The target is the ribosomal silencing factor RsfS from Helicobacter, a protein that keeps the large and small ribosomal subunits from joining.

Target sequence: MQENRQEAIEVICQIIEDKKGEDIEIFNLKDTDYFVDFVVIATALIDRHAMALLEELKKQLKAKGESFFHIDEENPDWIVIDLGDIIVHLFTENQRKKFNLEEFLQKLLQEKERKDKNV

The binding site spans strands, loops and a helical patch. On the target's strands, hydrophobic Trp78, Val80 and Ile87 lie near acidic Asp72 and Asp82. A target loop contributes Asp33, Tyr34 and Phe35, and the helical patch presents Phe99, Phe104 and Leu108.

The starting design is an 80-residue minibinder: QISLEELIKLAKEEVRKLGKKQAKKLIRLVKVAEKYKNNEAFGPHYPSNYPRFRIYYEAVQFSKEEIQKVIEALEKELAQ

Predicted complex (target, then binder):
């Protein structure tokens, strides 16, 4: 049951879109030094909305047989959902801008591209 | 706040929980901590209770020599 994890990512994105999450970004990190293969990042409007997104993700992903290695929901302005090879980050807008995880992931991808071209 | 021995213990527990592929990636992430100390992308709002991020975050607080001890301990654990 090896899978194309694209199906799982599509399900994750569909759930987030259906529940009005915004600004979904997907990072494929398989060939980088990062500790997971994929990162999905989305924006929730407020804390309660982030918790609603989390509950829907938990419900539907558990029904599809996904394993949850860890969920950090202590601070609803930044929720982390670890599926083992995929991490979903749910941010409020202000927290997303402040941490700017996208910038770090983009640098990691750019560094890998540069290294490959220099070979 | 965490001691080097406590970091090694936490990281070993995580290696034991992960599949082989993900444990190797965790070890690579600790190696990245040595290379990218002070990487501000993992700044003050990093979730401290998420084990794999916590291991990276704690590792960047230690010297390169201490981080190398963590790497060696984890590689030994994975080989068992």
């Amino acid at each position: 049951m090896q899978e194309n994890r694209q199906e799982a990512i599509e399900v994750i994105c569909q759930i987030i879109e259906d529940k009005k999450g915004e600004d979904i970004e997907i990072f494929n990190l398989k060939d980088t030094d990062y500790f997971v293969d994929f990162v999905v990042i989305a924006t929730a409007l407020i804390d309660r909305h982030a918790m609603a997104l989390l509950e829907e993700l938990k419900k539907q992903l558990k029904a599809k047989g996904e394993s949850f290695f860890h969920i950090d929901e202590e601070n609803p302005d930044w929720i982390v959902i670890d599926l083992g090879d995929i991490i979903v980050h749910l941010f409020t807008e202000n927290q997303r801008k402040k941490f700017n995880l996208e910038e770090f992931l983009q640098k990691l991808l750019q560094e890998k591209e540069r290294k490959d071209k220099n070979v | 706040q965490i001691s080097l021995e406590e970091l090694i213990k936490l990281a070993k527990e995580e290696v034991r929980k992960l599949g082989k592929k993900q444990a190797k990636k965790l070890i690579r992430l600790v190696k990245v901590a040595e290379k990218y100390k002070n990487n501000e992308a993992f700044g003050p709002h990093y979730p401290s209770n998420y084990p794999r991020f916590r291991i990276y975050y704690e590792a960047v607080q230690f010297s390169k020599e201490e981080i190398q001890k963590v790497i060696e301990a984890l590689e030994k654990e994975l080989a068992q």

All structures and binding outcomes here are predicted rather than measured. Each step makes substitutions in the parent, the best design so far.

## Step 1: N49S

Binder Asn49 sits in a loop and hydrogen bonds to target Glu74. In silico, N49S should raise affinity, and the variant becomes the parent. Ser49 bonds to target Asp72 instead, while binder Tyr46 gains contact with target Phe35. The shorter side chain may let the loop settle more favorably against the strands.

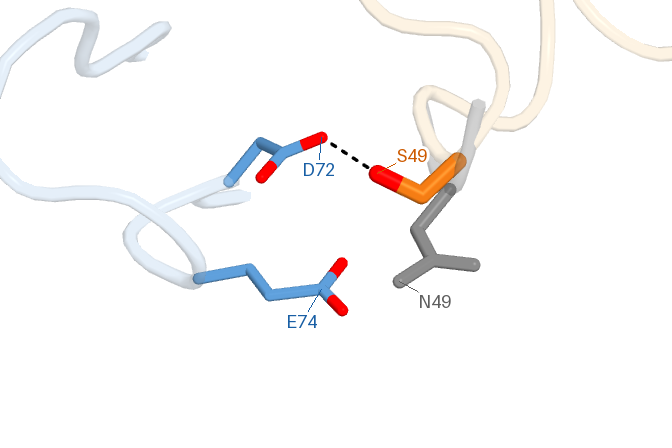
N49S beside target Asp72 and Glu74, with the old side chain gray, the new one orange and target residues blue. The close-ups each come from a single predicted structure, whose polar contacts are dashed; the text goes by what most predictions agree on, which may be fewer bonds.

## Step 2: L29N, K35A and H45Q

In the binder's second helix, Leu29 rests on target Phe35 and Lys35 grazes target Asp33. Binder loop residue His45 meets target Phe104. This form is predicted to grip less tightly and is dropped. No reliable pose emerges, though placing polar asparagine against an aromatic ring is one plausible cost.

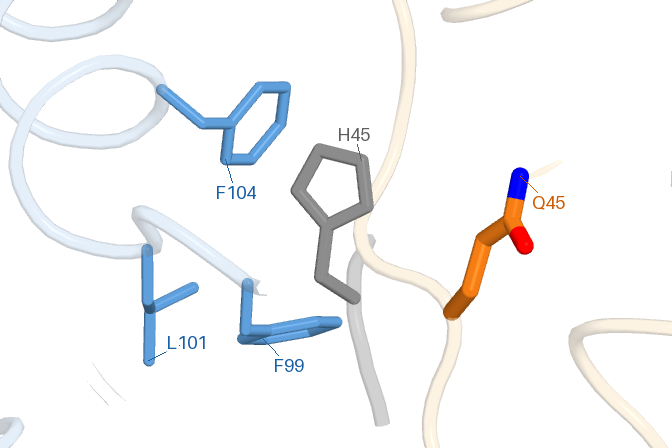
H45Q near target Phe99, Leu101 and Phe104.

## Step 3: R28I, P44A and R52Q

Binder Arg28 and Arg52, in the second and third helices, form salt bridges with target Asp33 and Asp82, respectively. Binder Pro44 brushes target Tyr34 and Phe104. Taken together, the substitutions appear to strongly disfavor predicted binding, so the parent stays. The variant cannot be placed with confidence, and no single substitution can be blamed.

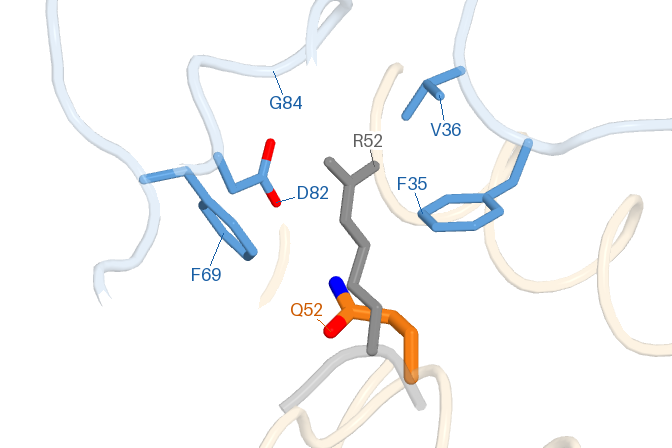
R52Q among target Phe35, Asp82 and Gly84.

## Step 4: L18M, H45P and Y46F

In the binder's loops, Leu18 touches target Phe69 and His45 touches target Phe104. Binder Tyr46 hydrogen bonds to target Tyr34 and nestles against target Phe35, Val80 and Ile87. Here's what the trio does: it lowers computed affinity, and is discarded. The pose is uncertain, but a lost hydroxyl or a proline-constrained backbone could contribute.

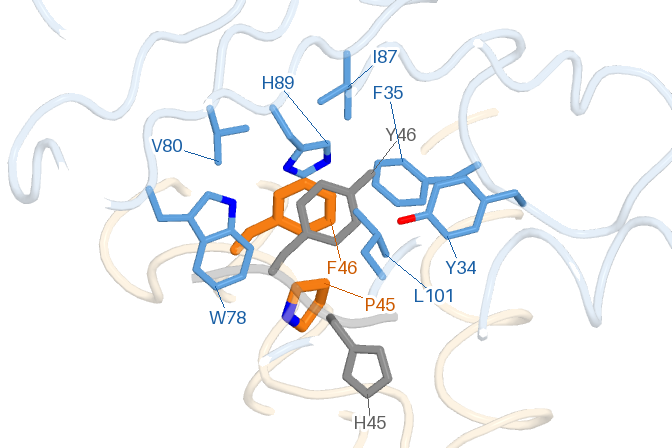
Y46F and H45P near target Tyr34, Phe35, Val80 and Leu101.

## Step 5: H45R

Binder His45, which lies against target Phe104, now changes alone. With H45R, predicted binding weakens, and the parent stands. There is no dependable pose to inspect, but a long, charged side chain may suit this hydrophobic patch less well than a compact ring.

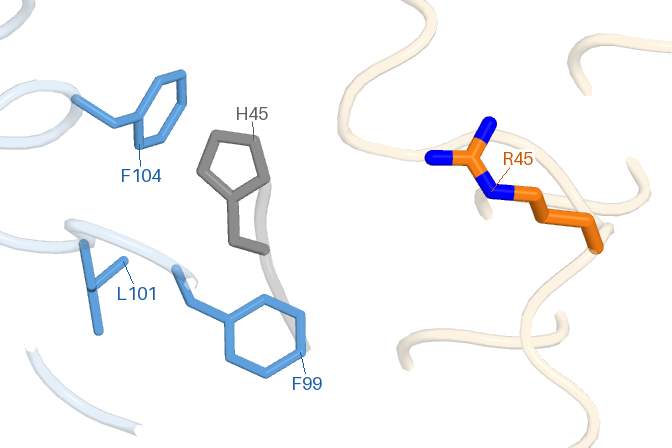
H45R laid onto the parent's pose, near target Phe99, Leu101 and Phe104.

## Step 6: K21R

Lys21, in the binder's second helix, forms a salt bridge with target Asp37. The K21R variant is expected to bind about as tightly as the parent and is not carried forward. Arg21 reaches both Asp37 and Asp85 of the target. An extra salt bridge may add little because charged groups must give up water to pair.

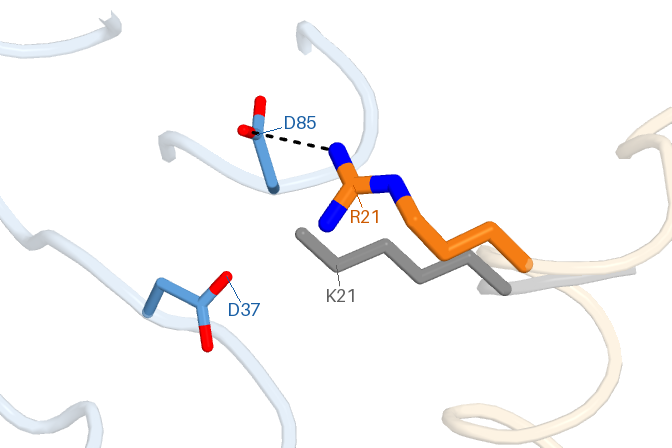
K21R beside target Asp37 and Asp85.

## Step 7: K35E, F42Y and P47A

Binder Lys35 skims target Asp33, and binder Phe42 skims target Phe104 and Lys107. Binder Pro47 sits against target Asp72, Trp78 and Val80. In silico, the combination should lower affinity, so it is set aside. With the pose unresolved, charge repulsion near target Asp33 and a looser binder loop are only candidate explanations.

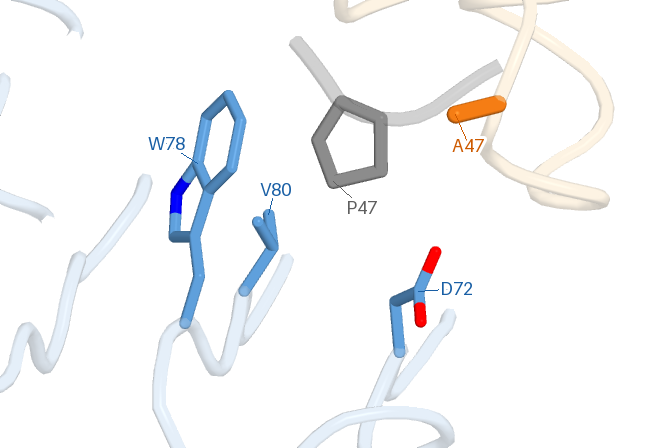
P47A laid onto the parent's pose, near target Asp72, Trp78 and Val80.

## Step 8: G19L, K25M and P51R

Binder Gly19 has no stable target contact. Binder Lys25 lies along target Phe35 and Val36 and pairs with target Asp37, while binder Pro51 meets target His70. The modelled variant grips less tightly and is not kept. Its placement is unclear; the cost could come from the lost charge pair or from altered backbone preferences.

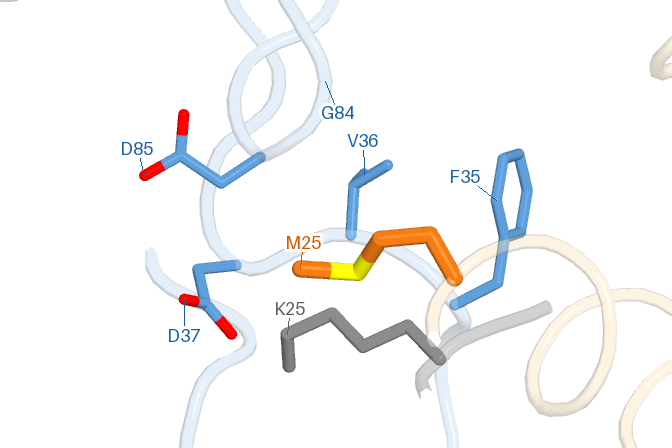
K25M near target Phe35, Val36 and Asp37.

## Step 9: Q22H

Gln22, in the binder's second helix, rests against target Gly84. Taken on its own, Q22H appears to disfavor predicted binding, so glutamine stays. No trustworthy pose results, but a rigid ring may fit this spot less easily than a flexible amide.

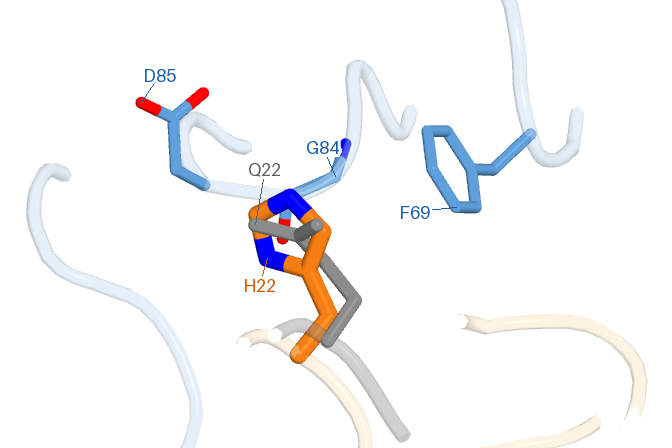
Q22H near target Phe69, Gly84 and Asp85.

## Step 10: F42V

Binder loop residue Phe42 makes only glancing contact with target Phe104 and Lys107. Here's what F42V does to this binder: it lowers predicted affinity, leaving the parent in place. Those light contacts do not explain the loss, and the new pose is uncertain. The ring may help support the binder's own loop.

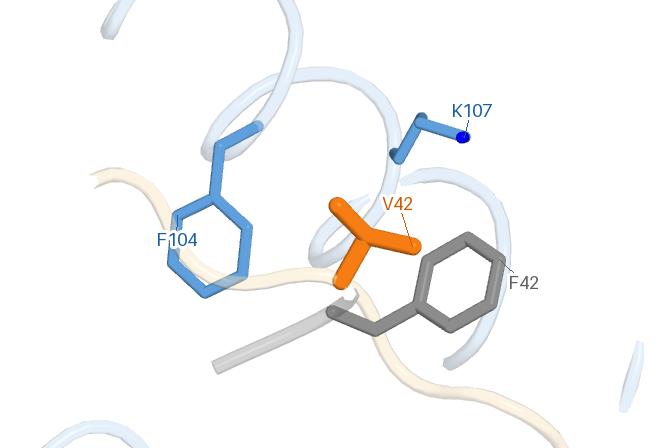
F42V beside target Phe104 and Lys107.

## Step 11: P44E, Y46R and S49I

In the same binder loop, Pro44 lightly meets target Tyr34 and Phe104, Tyr46 lies among target Phe35, Val80 and Ile87, and Ser49 bonds to target Asp72. With these substitutions, computed binding weakens, and none is retained. No clear pose emerges. Putting charge among hydrophobic residues or removing the serine hydroxyl could each hurt.

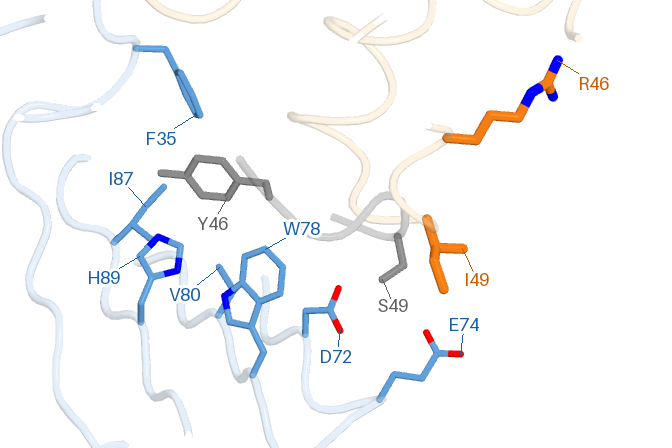
Y46R and S49I laid onto the parent's pose, near target Phe35, Asp72, Val80 and Ile87.

## Step 12: Q22R, P44L and Y50F

Binder Gln22 touches target Gly84, and binder Pro44 grazes target Tyr34 and Phe104. Binder Tyr50 covers target His70, Val80 and Ile87 and hydrogen bonds to target Asp82. This variant is predicted to bind far less tightly than the parent and is dropped. Phenylalanine cannot make that hydrogen bond, but three changes and an unsettled pose leave the cause open.

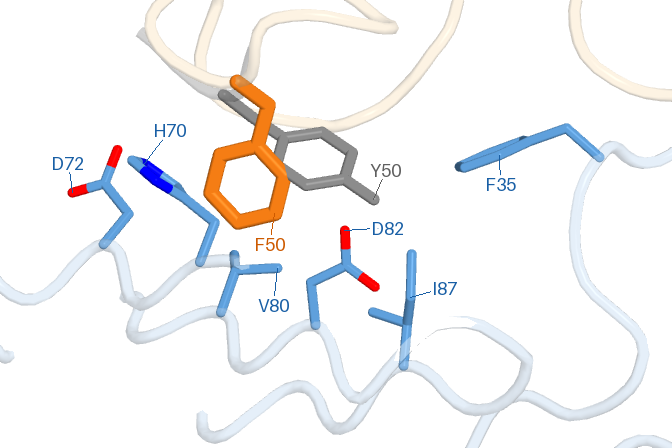
Y50F among target His70, Val80, Asp82 and Ile87.

## Step 13: R52L

Arg52, in the binder's third helix, leans on target Phe35, forms a salt bridge with target Asp82 and bonds to the backbone of target Gly84. In silico, R52L should raise affinity greatly, and it becomes the parent.

Leu52 keeps the contact with target Phe35, and the pose shifts. Binder Lys25 and Gln22 now engage target Asp82, while binder Leu18 and Lys21 lose their contacts with target Phe69 and Asp37. Leucine probably preserves hydrophobic packing while making room for other partners of the aspartate. A salt bridge can be dispensable when neighbors take over its job.

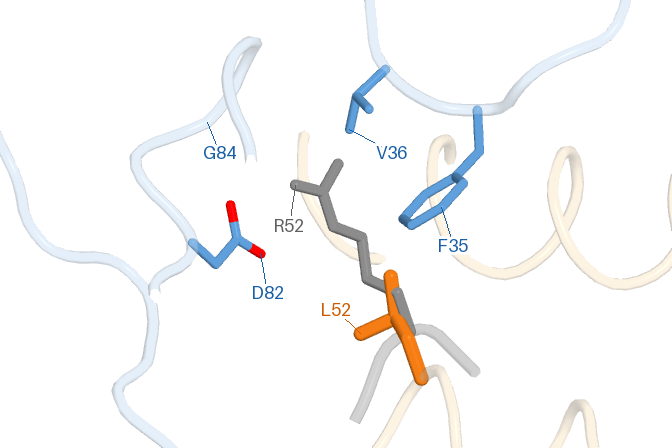
R52L near target Phe35, Val36, Asp82 and Gly84.

## Step 14: K25R

Binder Lys25 now lies against target Phe35, pairs with target Asp82 and bonds to the backbone of target Gly84. The K25R form is predicted to grip far less tightly, so lysine stays. Arg25 keeps those contacts, but binder Gln22 loses its hydrogen bond to target Asp82. The bulkier charged group may crowd this network, although the visible change is small for so large an effect.

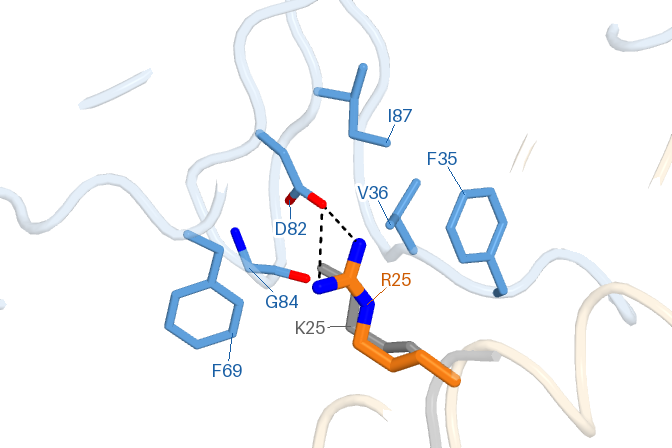
K25R among target Phe35, Phe69, Asp82 and Gly84.

## Step 15: N38E, N39F and S48G

Asn39, at the end of the binder's second helix, touches target Phe104, while binder Asn38 and Ser48 have no lasting target contact. Taken together, the substitutions appear to favor predicted binding, and all three enter the parent.

Phe39 spreads across target Phe104, Lys107 and Leu108, and its backbone bonds to that lysine. Binder Glu38 stays off the target, and Gly48 only brushes it. The added aromatic packing is the likeliest reason, but no variant isolates it.

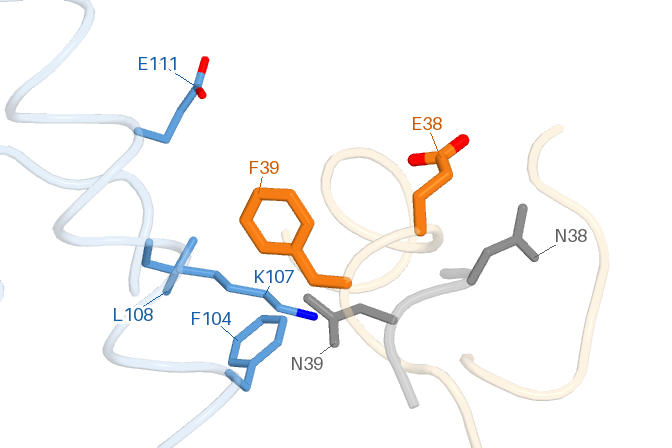
N39F and N38E near target Phe104, Lys107, Leu108 and Glu111.

## Step 16: A41E, Y46A and L74M

In the current pose, binder Tyr46 bonds to target Asp72 and rests on target Trp78. Binder Ala41, in a loop, and Leu74, in the fourth helix, make no consistent contact. Here's what this set does: it lowers modelled affinity, and is left behind. Ala46 scarcely reaches target Trp78, and the other two positions remain out of contact. Loss of the tyrosine is the leading suspect, though indirect effects are possible.

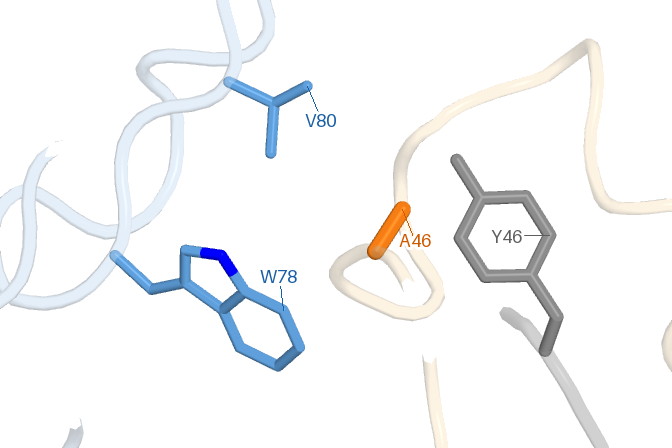
Y46A near target Trp78 and Val80, with the parent laid onto the new pose.

## Step 17: Y50S

Binder loop residue Tyr50 presses on target His70 and Val80 and hydrogen bonds to target Asp82. With Y50S, predicted binding weakens sharply, so tyrosine stays. Ser50 retains only target His70, and the pose shifts, bringing binder Tyr46 to target Asp82. Serine has a hydroxyl too, but presumably lacks the reach and surface that the ring provides.

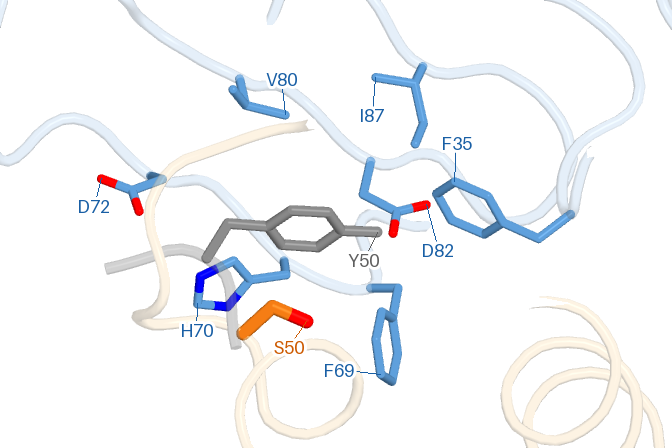
Y50S among target His70, Val80, Asp82 and Ile87.

## Step 18: Y57K

Tyr57, in the binder's third helix, lies against target Trp78 and Phe99. The Y57K variant is expected to bind much less tightly than the parent and is discarded. Lys57 finds no stable partner on the target, and binder Pro44 and Tyr46 also lose contacts. The tyrosine likely both covers the aromatic patch and steadies the neighboring loop.

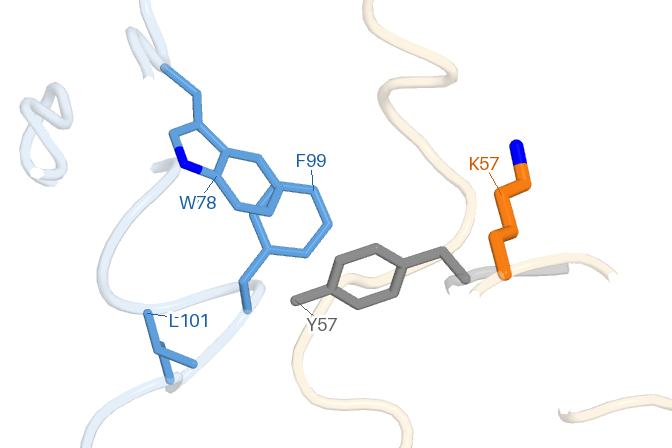
Y57K near target Trp78, Phe99 and Leu101.

## Step 19: L29I

Leu29, in the binder's second helix, rests on target Phe35. In silico, L29I should lower affinity greatly, so leucine stays. Ile29 still touches the same ring, but binder Pro44 loses target Lys98 and Phe99. The local contacts do not explain the drop; branching closer to the backbone may disturb how the helix packs.

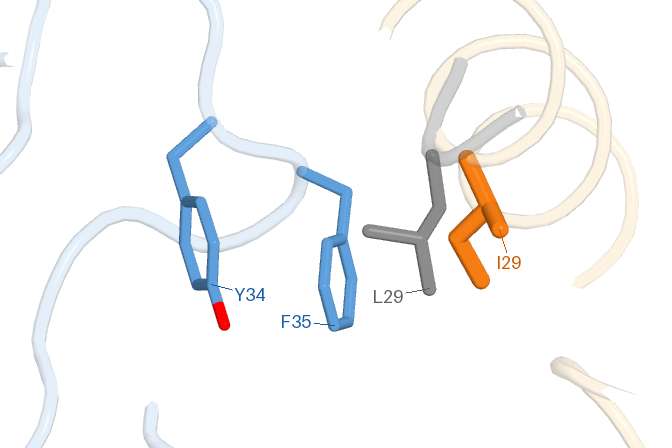
L29I beside target Tyr34 and Phe35.

## What the target wants

The best design is the parent formed in step 15, carrying N38E, N39F, S48G, N49S and R52L. It is predicted to bind far better than the start, and its interface is modelled with confidence.

Final sequence: QISLEELIKLAKEEVRKLGKKQAKKLIRLVKVAEKYKEFEAFGPHYPGSYPLFRIYYEAVQFSKEEIQKVIEALEKELAQ

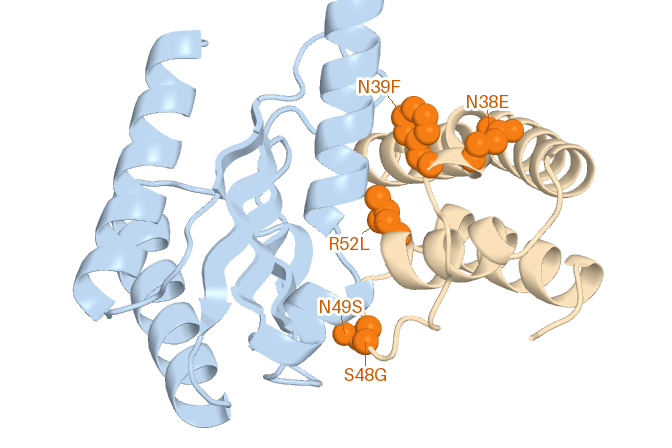
The final complex, with the target pale blue, the binder pale orange and side chains that differ from the start as orange spheres.

The predictions favor hydrophobic cover for target Phe35, supplied by leucines at binder positions 29 and 52. Beside it, they favor a polar network around target Asp82, built from binder Gln22, Lys25 and Tyr50. At binder position 49, a small hydrogen-bonding serine suits target Asp72.

They also favor aromatic side chains over the target's other aromatic patches: binder Tyr57 on target Trp78 and Phe99, binder Tyr46 on target Trp78, and binder Phe39 on target Phe104 and Leu108. The evidence for binder positions 39 and 46 comes only from combined substitutions.

The predictions argue against shrinking binder Tyr50 or Phe42, and against replacing the rings at binder positions 45 and 57 with long, positively charged side chains. Even conservative swaps such as K25R and L29I carry large computed penalties, which suggests that this site needs the shape of a side chain to match as well as its chemistry.